# Minibinder mutations against a DUF2507 domain-containing protein

The target was a DUF2507 domain-containing protein from Oceanobacillus.

Target sequence: MPKYDGNQKLDVNELEKLHSDGAGYDILRYIGLPELFGEEKETLLYFLGRNLARKFEFSSLEDLSLFFEKMGLGSLDLVKDKKKVKTFYLLSDAIVTKLNSKIETDFRLEAGIIAEVLQQLEGVDCECLESVHHRLKQIEFTVYIQD

Starting binder sequence: GEEQEKLRIRLKLLIIFGVQPYGPDLEYVKTLTDSLVERHPGMEKEVLDEAIKEAQDFLQSRGYDFDFTYERN

Structure prediction before any mutation:
């Protein structure tokens, strides 16, 4: 594990120049990490998402959406906004392609990121569950806000 | 063997990655450990103990007040 000293949290806007072309992310994310994590992959990916989000400071849901775009995770839209529950849809051409492919997909990392960001914004415990809408080729994330 | 070493690494990661976002809640860590142990009844006791020790050493080096004892039933 890297050291946790010294540095301020990263700003989502500073991600503009950090990108790579090609299949490298998808291979590491959907084949490499799940193979490493084995049967614990759903829990470990969720925790990884929460820990990754903790490296950044988020001031709004707009920052969360920008983070998803800059990380190449897709377009994240808030579609239900209640006091104890928020619902997001995630869609991208890359997700459509992966859902139509033989690559086994999961969205646990993304759920962890969303849960942690919402927790930062709301100031109370948040957890997130995902649901894949196979006909619509989009992912639904439901955030439960504990008060 | 190789299978036992994979289990050691995965348990170590479960504890470390779980403590970082949720804090060193010993009841929660026991729940994470129980889940893995129940899924892998063939996990050797010494491998289990080593994973816990390694996770504890890592978390303490990062400033967490973490002292976890686990008994398999």
């Amino acid at each position: 594990m890297p050291k946790y000293d010294g540095n301020q949290k990263l700003d989502v806007n500073e991600l503009e120049k950090l990108h790579s072309d090609g299949a490298g992310y998808d291979i590491l994310r959907y084949i490499g990490l799940p193979e490493l994590f084995g049967e614990e992959k759903e829990t470990l990916l969720y925790f990884l998402g929460r820990n990754l989000a903790r490296k950044f400071e988020f001031s709004s849901l707009e920052d969360l959406s920008l983070f998803f775009e800059k990380m190449g995770l897709g377009s994240l839209d808030l579609v239900k906004d209640k006091k104890k529950v928020k619902t997001f849809y995630l869609l991208s051409d890359a997700i459509v392609t992966k859902l139509n492919s033989k690559i086994e997909t999961d969205f646990r990392l993304e759920a962890g990121i969303i849960a942690e960001v919402l927790q930062q914004l709301e100031g109370v415990d948040c957890e997130c569950l995902e649901s894949v809408h196979h006909r619509l080729k989009q992912i639904e994330f439901t955030v439960y806000i504990q008060d | 063997g190789e299978e036992q070493e994979k289990l050691r690494i995965r348990l170590k990661l479960l504890i470390i990655f779980g403590v970082q976002p949720y804090g060193p809640d010993l009841e929660y860590v026991k729940t994470l450990t129980d889940s893995l142990v129940e899924r892998h009844p063939g996990m050797e006791k010494e491998v289990l103990d080593e994973a816990i020790k390694e996770a504890q050493d890592f978390l303490q080096s990062r400033g967490y007040d973490f002292d976890f004892t686990y008994e398999r039933n």

All structures and mutation effects described here were computed, and none was measured in an experiment.

## 1. F17M

F17M rendered the binder neither more nor less potent in its predicted binding. In helix 1, binder F17 had packed against target F47 and hydrogen-bonded through its backbone to target N51. Methionine kept both contacts and also reached target L48, while binder Q20 lost its hydrogen bond to N51. A flexible hydrophobic chain apparently could stand in for the ring. The starting design remained the parent sequence, the best so far and the base for the next step.

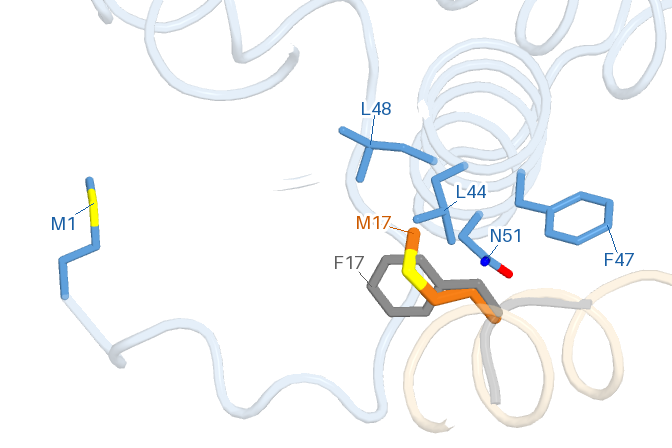
Binder F17M beside target L44, F47, L48 and N51, with the old side chain in gray, the new one in orange and target residues in blue. Throughout, dashed lines are the polar contacts of just the one model drawn; the text follows the consensus of the predictions, so the two can differ.

## 2. Y22I

With Y22I present, the binder's predicted hold on the target loosened sharply. Binder Y22, in helix 1, had rested against target F47, R50 and E127 and hydrogen-bonded to the last two. The variant could not be placed on the target with confidence. Isoleucine has neither the reach of tyrosine nor its hydroxyl, which probably explained the loss. The mutation was dropped.

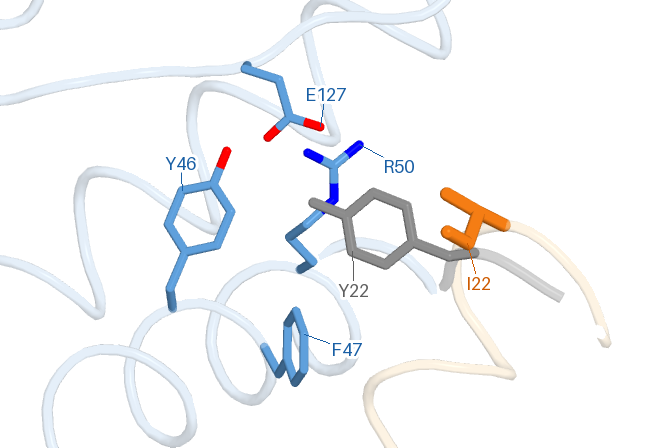
Binder Y22I with target Y46, F47, R50 and E127.

## 3. R10Y

For the R10Y variant, the predicted verdict was a severely impaired binder. Binder R10, in helix 1, had hydrogen-bonded to the backbone of target E35, L36 and F37 while lying against F37. No reliable bound arrangement emerged with tyrosine. Arginine can donate hydrogen bonds to several carbonyls at the end of a helix, a role that one hydroxyl was unlikely to fill. The parent sequence kept R10.

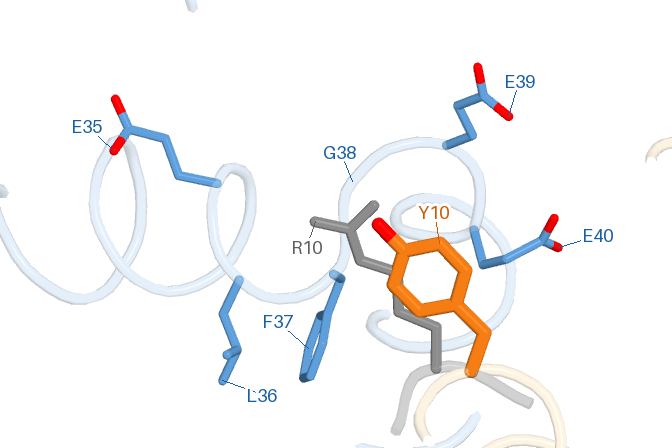
Binder R10Y with the target stretch from E35 to E40.

## 4. L13V+L14Y

L13V+L14Y, within the binding region of helix 1, strongly disfavored binding in the prediction. Binder L13 had contacted target F37, and binder L14 had sat against target E40, T43 and L44. The variant's position on the target was uncertain. Valine may have been too short or tyrosine too bulky, but the step did not separate the two. Neither was kept.

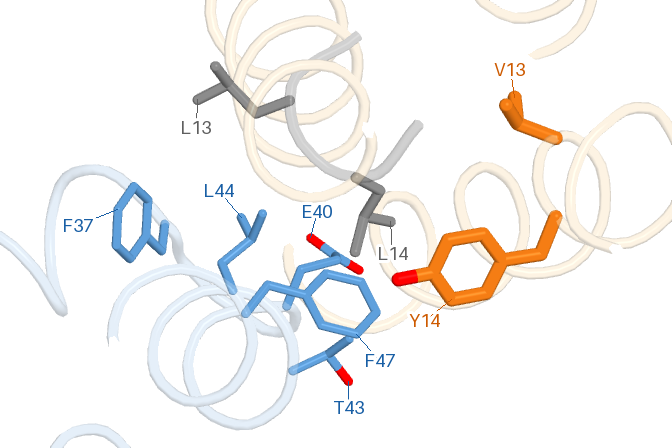
Binder L13V+L14Y, overlaid on the parent's pose, with target F37, E40, T43 and L44.

## 5. L13I

When L13I was introduced, the modelled complex was weaker. Isoleucine packed against target L44, whereas leucine had met target F37. Nearby, binder R10 lost its hydrogen bond to the target E35 backbone and gained a salt bridge to target E40, and binder L14 traded target E40 for F47. Binder F17 gained target L48, and binder Q20 lost its bond to target N51. Branching closer to the backbone seemed to unsettle the fit of helix 1, and L13 stayed.

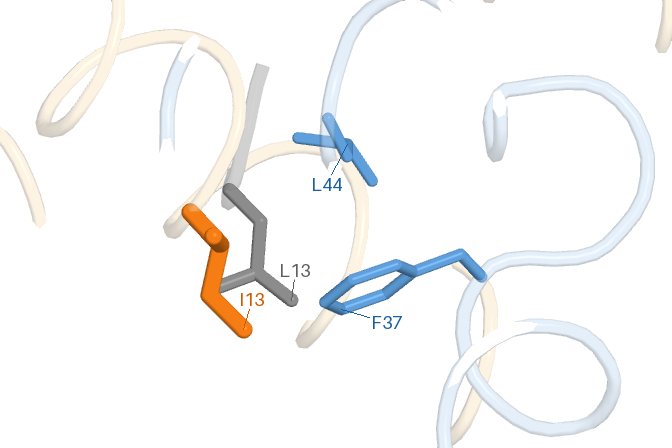
Binder L13I with target F37 and L44.

## 6. H40K

H40K rendered the binder far less potent in its predicted binding. Binder H40, in a loop, had hydrogen-bonded to target E40. Lysine might have seemed a natural partner for that acid, yet the variant had no dependable placement. The shorter reach of histidine may have mattered, although its contact did not explain so large an effect. The parent sequence was unchanged.

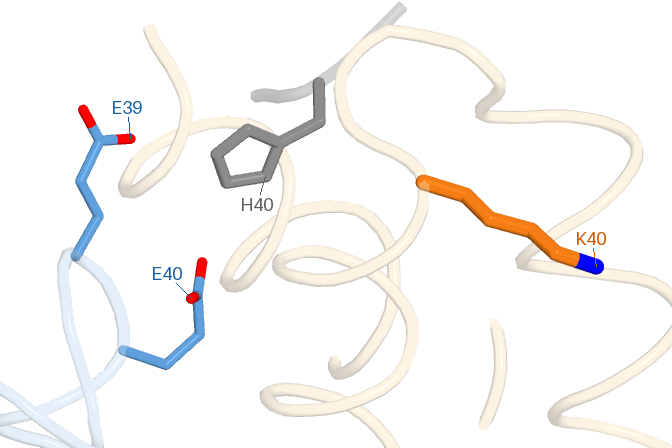
Binder H40K, overlaid on the parent's pose, with target E39 and E40.

## 7. F17E+L32N

With F17E+L32N present, the binder's computed hold loosened greatly. Binder F17 in helix 1 and L32 in helix 2 had both leaned on target F47. The model gave no trustworthy complex for the variant. Polar side chains were presumably poor partners for that aromatic ring, since burying them costs their interactions with water. The share of each mutation was unknown, and both were discarded.

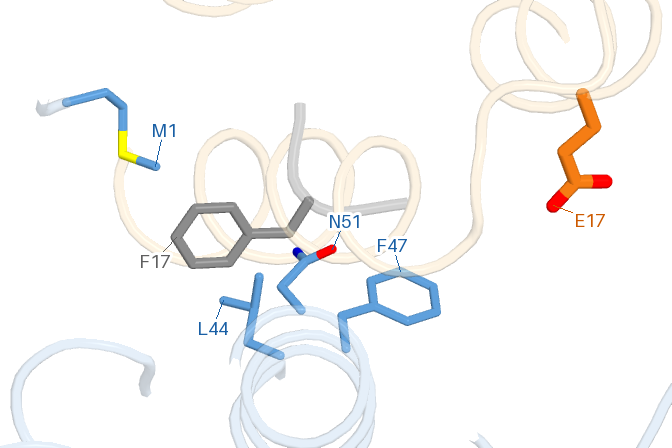
Binder F17E, overlaid on the parent's pose, with target L44, F47 and N51.

## 8. R10W+L13V

The R10W+L13V variant was predicted to be a heavily impaired binder. Both original residues had touched target F37, and binder R10 had also bonded to the target backbone there. The new contacts could not be assigned with confidence. Like tyrosine in step 3, tryptophan probably could not reproduce the hydrogen bonds of arginine, though the shorter valine may also have contributed. The pair was not carried forward.

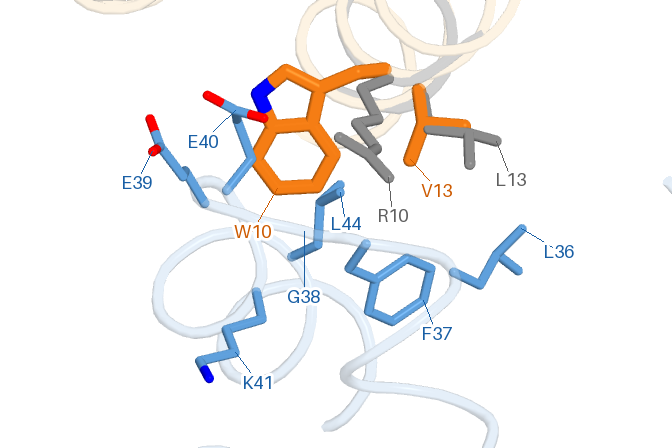
Binder R10W+L13V, overlaid on the parent's pose, with target L36, F37, E40 and L44.

## 9. L36F+R39H

L36F+R39H, within the binding region of helix 2, had a neutral influence on predicted binding. Binder F36 lay against target E40 as leucine had. Binder R39 had formed a salt bridge with E40, whereas histidine made no lasting contact with the target. Either the salt bridge contributed little or the larger ring offset its loss. The parent sequence stayed as it was.

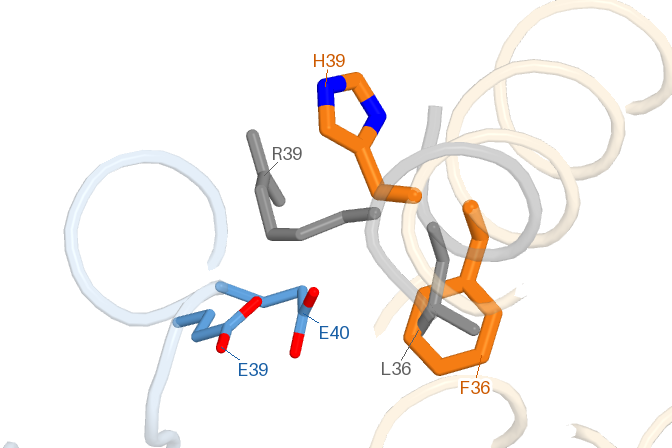
Binder L36F+R39H with target E39 and E40.

## 10. Y28F

When Y28F was introduced, the modelled complex was tighter. This helix 2 position packed against target F47 both before and after, and binder Q20 lost its hydrogen bond to target N51. No new contact accounted for the gain, but removing the hydroxyl plausibly made the ring a better match for a nonpolar neighbor. The Y28F variant became the parent sequence.

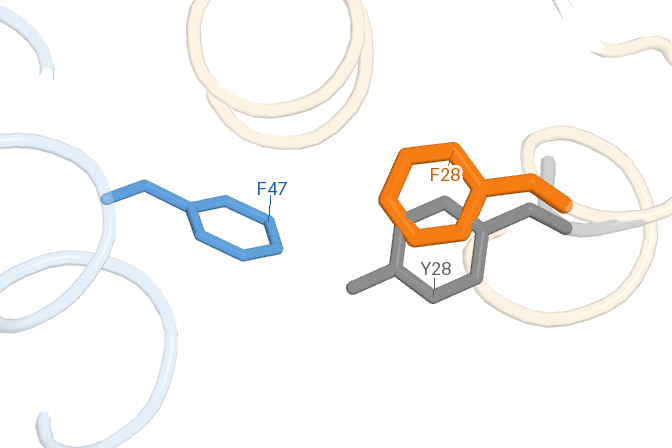
Binder Y28F with target F47.

## 11. I9F+P21A

I9F+P21A rendered the binder more potent in its predicted binding. In helix 1, binder I9 had made no consistent contact, whereas F9 reached target L36. Binder A21 kept the packing that proline had made on target R50 and added backbone hydrogen bonds to target N51 and R54. Binder L13 and F17 also gained contact with target L44, and binder H40 bonded to target E39.

The ring may have extended the hydrophobic patch, and removing proline may have let the backbone settle against the target. Neither mutation was tested alone, and both entered the parent sequence.

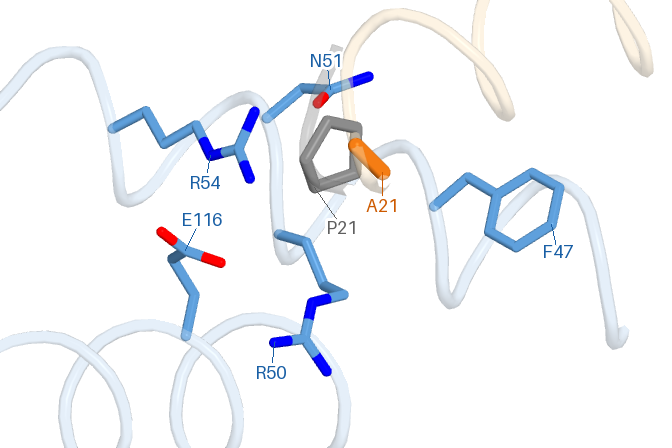
Binder P21A with target F47, R50, N51 and R54.

## 12. F17M

With F17M present in the updated parent sequence, the binder's predicted hold stayed about the same. Methionine kept the packing on target F47 and the backbone bond to target N51, and exchanged target L44 for L48. As in step 1, the position seemed to accept hydrophobic bulk with or without a ring. F17 was retained.

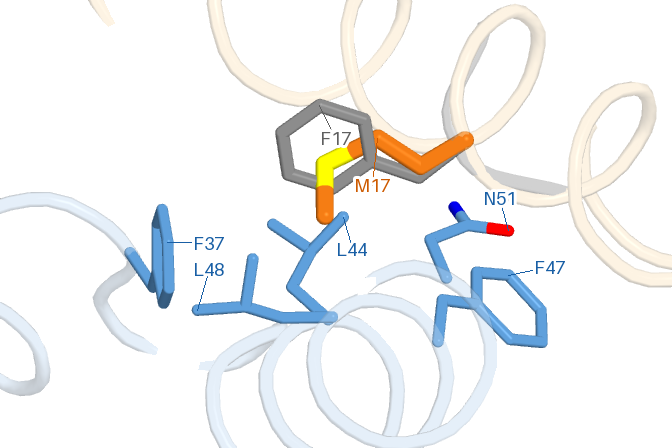
Binder F17M with target F37, L44, F47, L48 and N51.

## 13. L13Q+L32V

For the L13Q+L32V variant, the computed verdict was an impaired binder. Binder L13 had packed against target F37 and L44, but glutamine only grazed L44. Binder V32 scarcely reached target F47, on which leucine had rested. Binder F17 picked up target L48, which apparently did not compensate for the thinner hydrophobic packing. Either mutation could have caused the loss, and neither was kept.

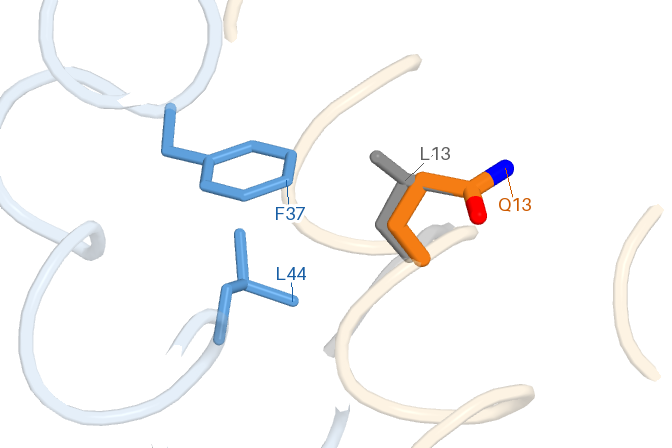
Binder L13Q with target F37 and L44.

## 14. A21Y

A21Y, within the binding region of helix 1, strongly disfavored predicted binding. Tyrosine preserved the contact with target R50 and the backbone bonds to target N51 and R54, adding packing on target F47 and a hydrogen bond to target E127. However, neighboring binder Y22 lost its packing on F47 and R50 and its hydrogen bond to R50. The new ring appeared to compete for the site of Y22, at a cost greater than its own contacts repaid. A21 stayed.

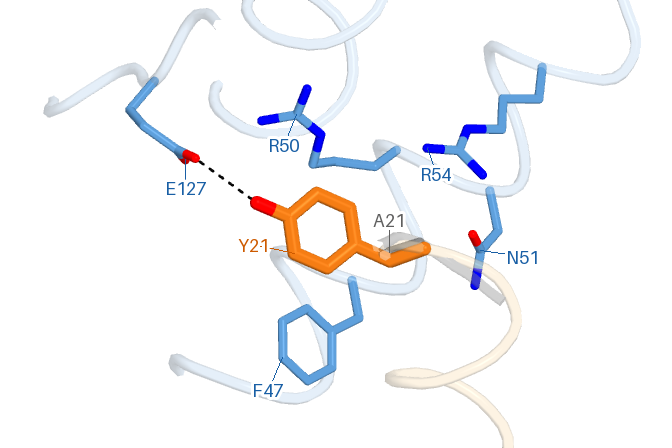
Binder A21Y with target F47, R50, N51, R54 and E127.

## 15. L48V

When L48V was introduced, the modelled complex was essentially no different. Binder position 48 lay in helix 3 and had no persistent contact with the target as either leucine or valine, which likely explained the indifference. The mutation was not adopted.

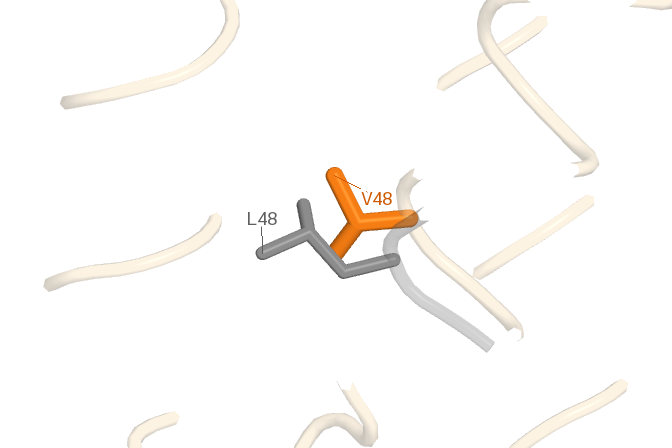
Binder L48V, with no target residue near enough to be drawn.

## 16. L36M

L36M rendered the binder more potent in its predicted binding. In helix 2, methionine lay against target E40 just as leucine had, while binder H40 lost its hydrogen bond to target E39. These contacts did not explain the improvement, although an unbranched chain may have fitted more closely along the glutamate. L36M joined the parent sequence.

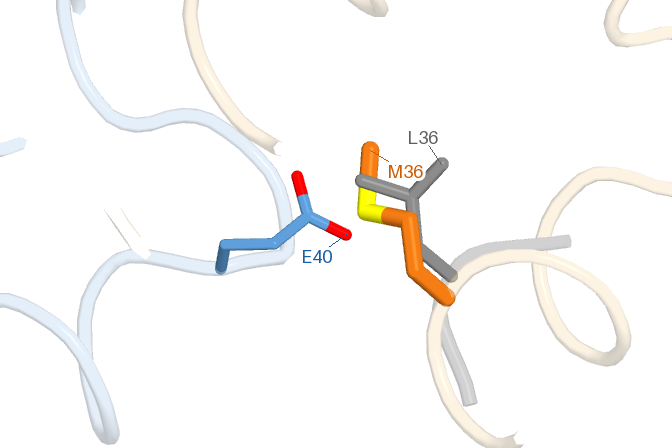
Binder L36M with target E40.

## 17. A21E+F28V

With A21E+F28V present, the binder's predicted hold loosened drastically. Binder E21 packed against target F47 and R50 and formed salt bridges with target R50 and R54. It also sat close to the like charges of target E116 and E127, and lacked alanine's backbone bond to target N51. Binder V28 lost the ring's contact with F47.

Elsewhere, binder L13 came away from target F37 and L44, binder F17 lost its bond to N51, and binder R10 gained contact with L44. Charge repulsion, crowding and lost packing may each have counted against the new salt bridges. Both mutations were dropped.

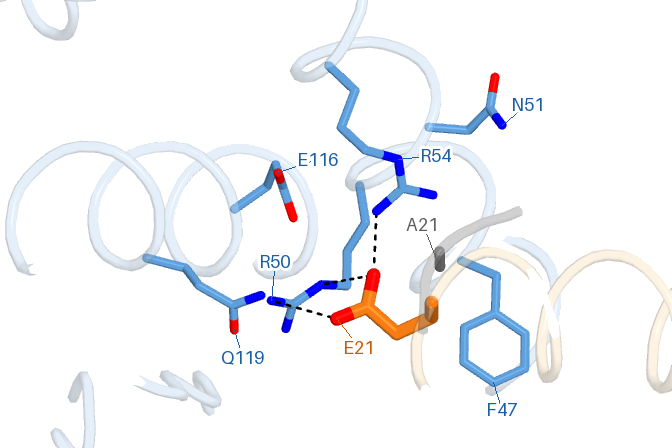
Binder A21E with target F47, R50, N51, R54 and E116.

## 18. L14V+M36R

The predicted verdict on L14V+M36R was a greatly impaired binder. Binder L14 had fitted against target E40, T43 and L44, and binder M36 against E40. No convincing bound structure was obtained for the variant. Valine may have left a gap, or arginine may have fitted poorly despite its complementary charge. The parent sequence was retained.

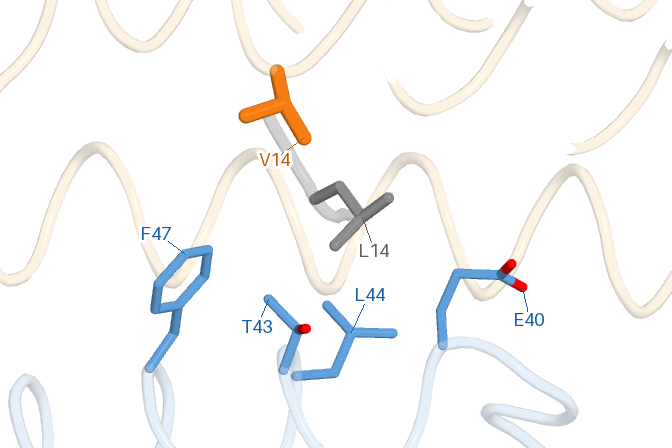
Binder L14V, overlaid on the parent's pose, with target E40, T43, L44 and F47.

## Final design and the target's preferences

The best design overall came from step 16 and carried I9F+P21A+Y28F+L36M. It was predicted to bind far better than the starting design, and its interface was modelled with confidence.

Final binder sequence: GEEQEKLRFRLKLLIIFGVQAYGPDLEFVKTLTDSMVERHPGMEKEVLDEAIKEAQDFLQSRGYDFDFTYERN

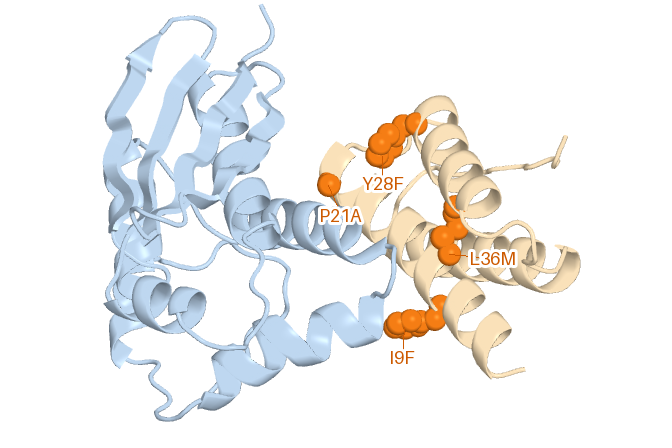
The whole final complex, with the target in pale blue, the binder in pale orange and the side chains that differ from the start as orange spheres.

The predictions favored a hydrophobic face over target L36, F37, L44 and F47. Binder L13 and L14 covered F37 and L44, and every variant that replaced either leucine fared worse, although only L13I was tested alone. Target F47 was best served by phenylalanine or methionine at binder position 17, phenylalanine over tyrosine at 28, and leucine at 32. Binder F9, introduced together with A21, extended this face to target L36.

On either side of that patch, the predictions favored specific polar anchors: binder R10 on the backbone of target E35 to F37, and binder Y22 against target R50 and E127. A small alanine at binder position 21 left room for Y22 and bonded through its backbone to target N51. Around target E40, methionine was preferred to leucine at binder position 36 and histidine to lysine at 40, while the salt bridge from binder R39 was dispensable at least alongside L36F.

The predictions argued against aromatic replacements for binder R10, isoleucine at 22, bulky or acidic residues at 21, and shorter or polar side chains on the hydrophobic face, with several of these warnings resting on paired mutations. Added hydrogen bonds and salt bridges brought no predicted benefit in variants that also gave up the established packing of binder L13 or Y22.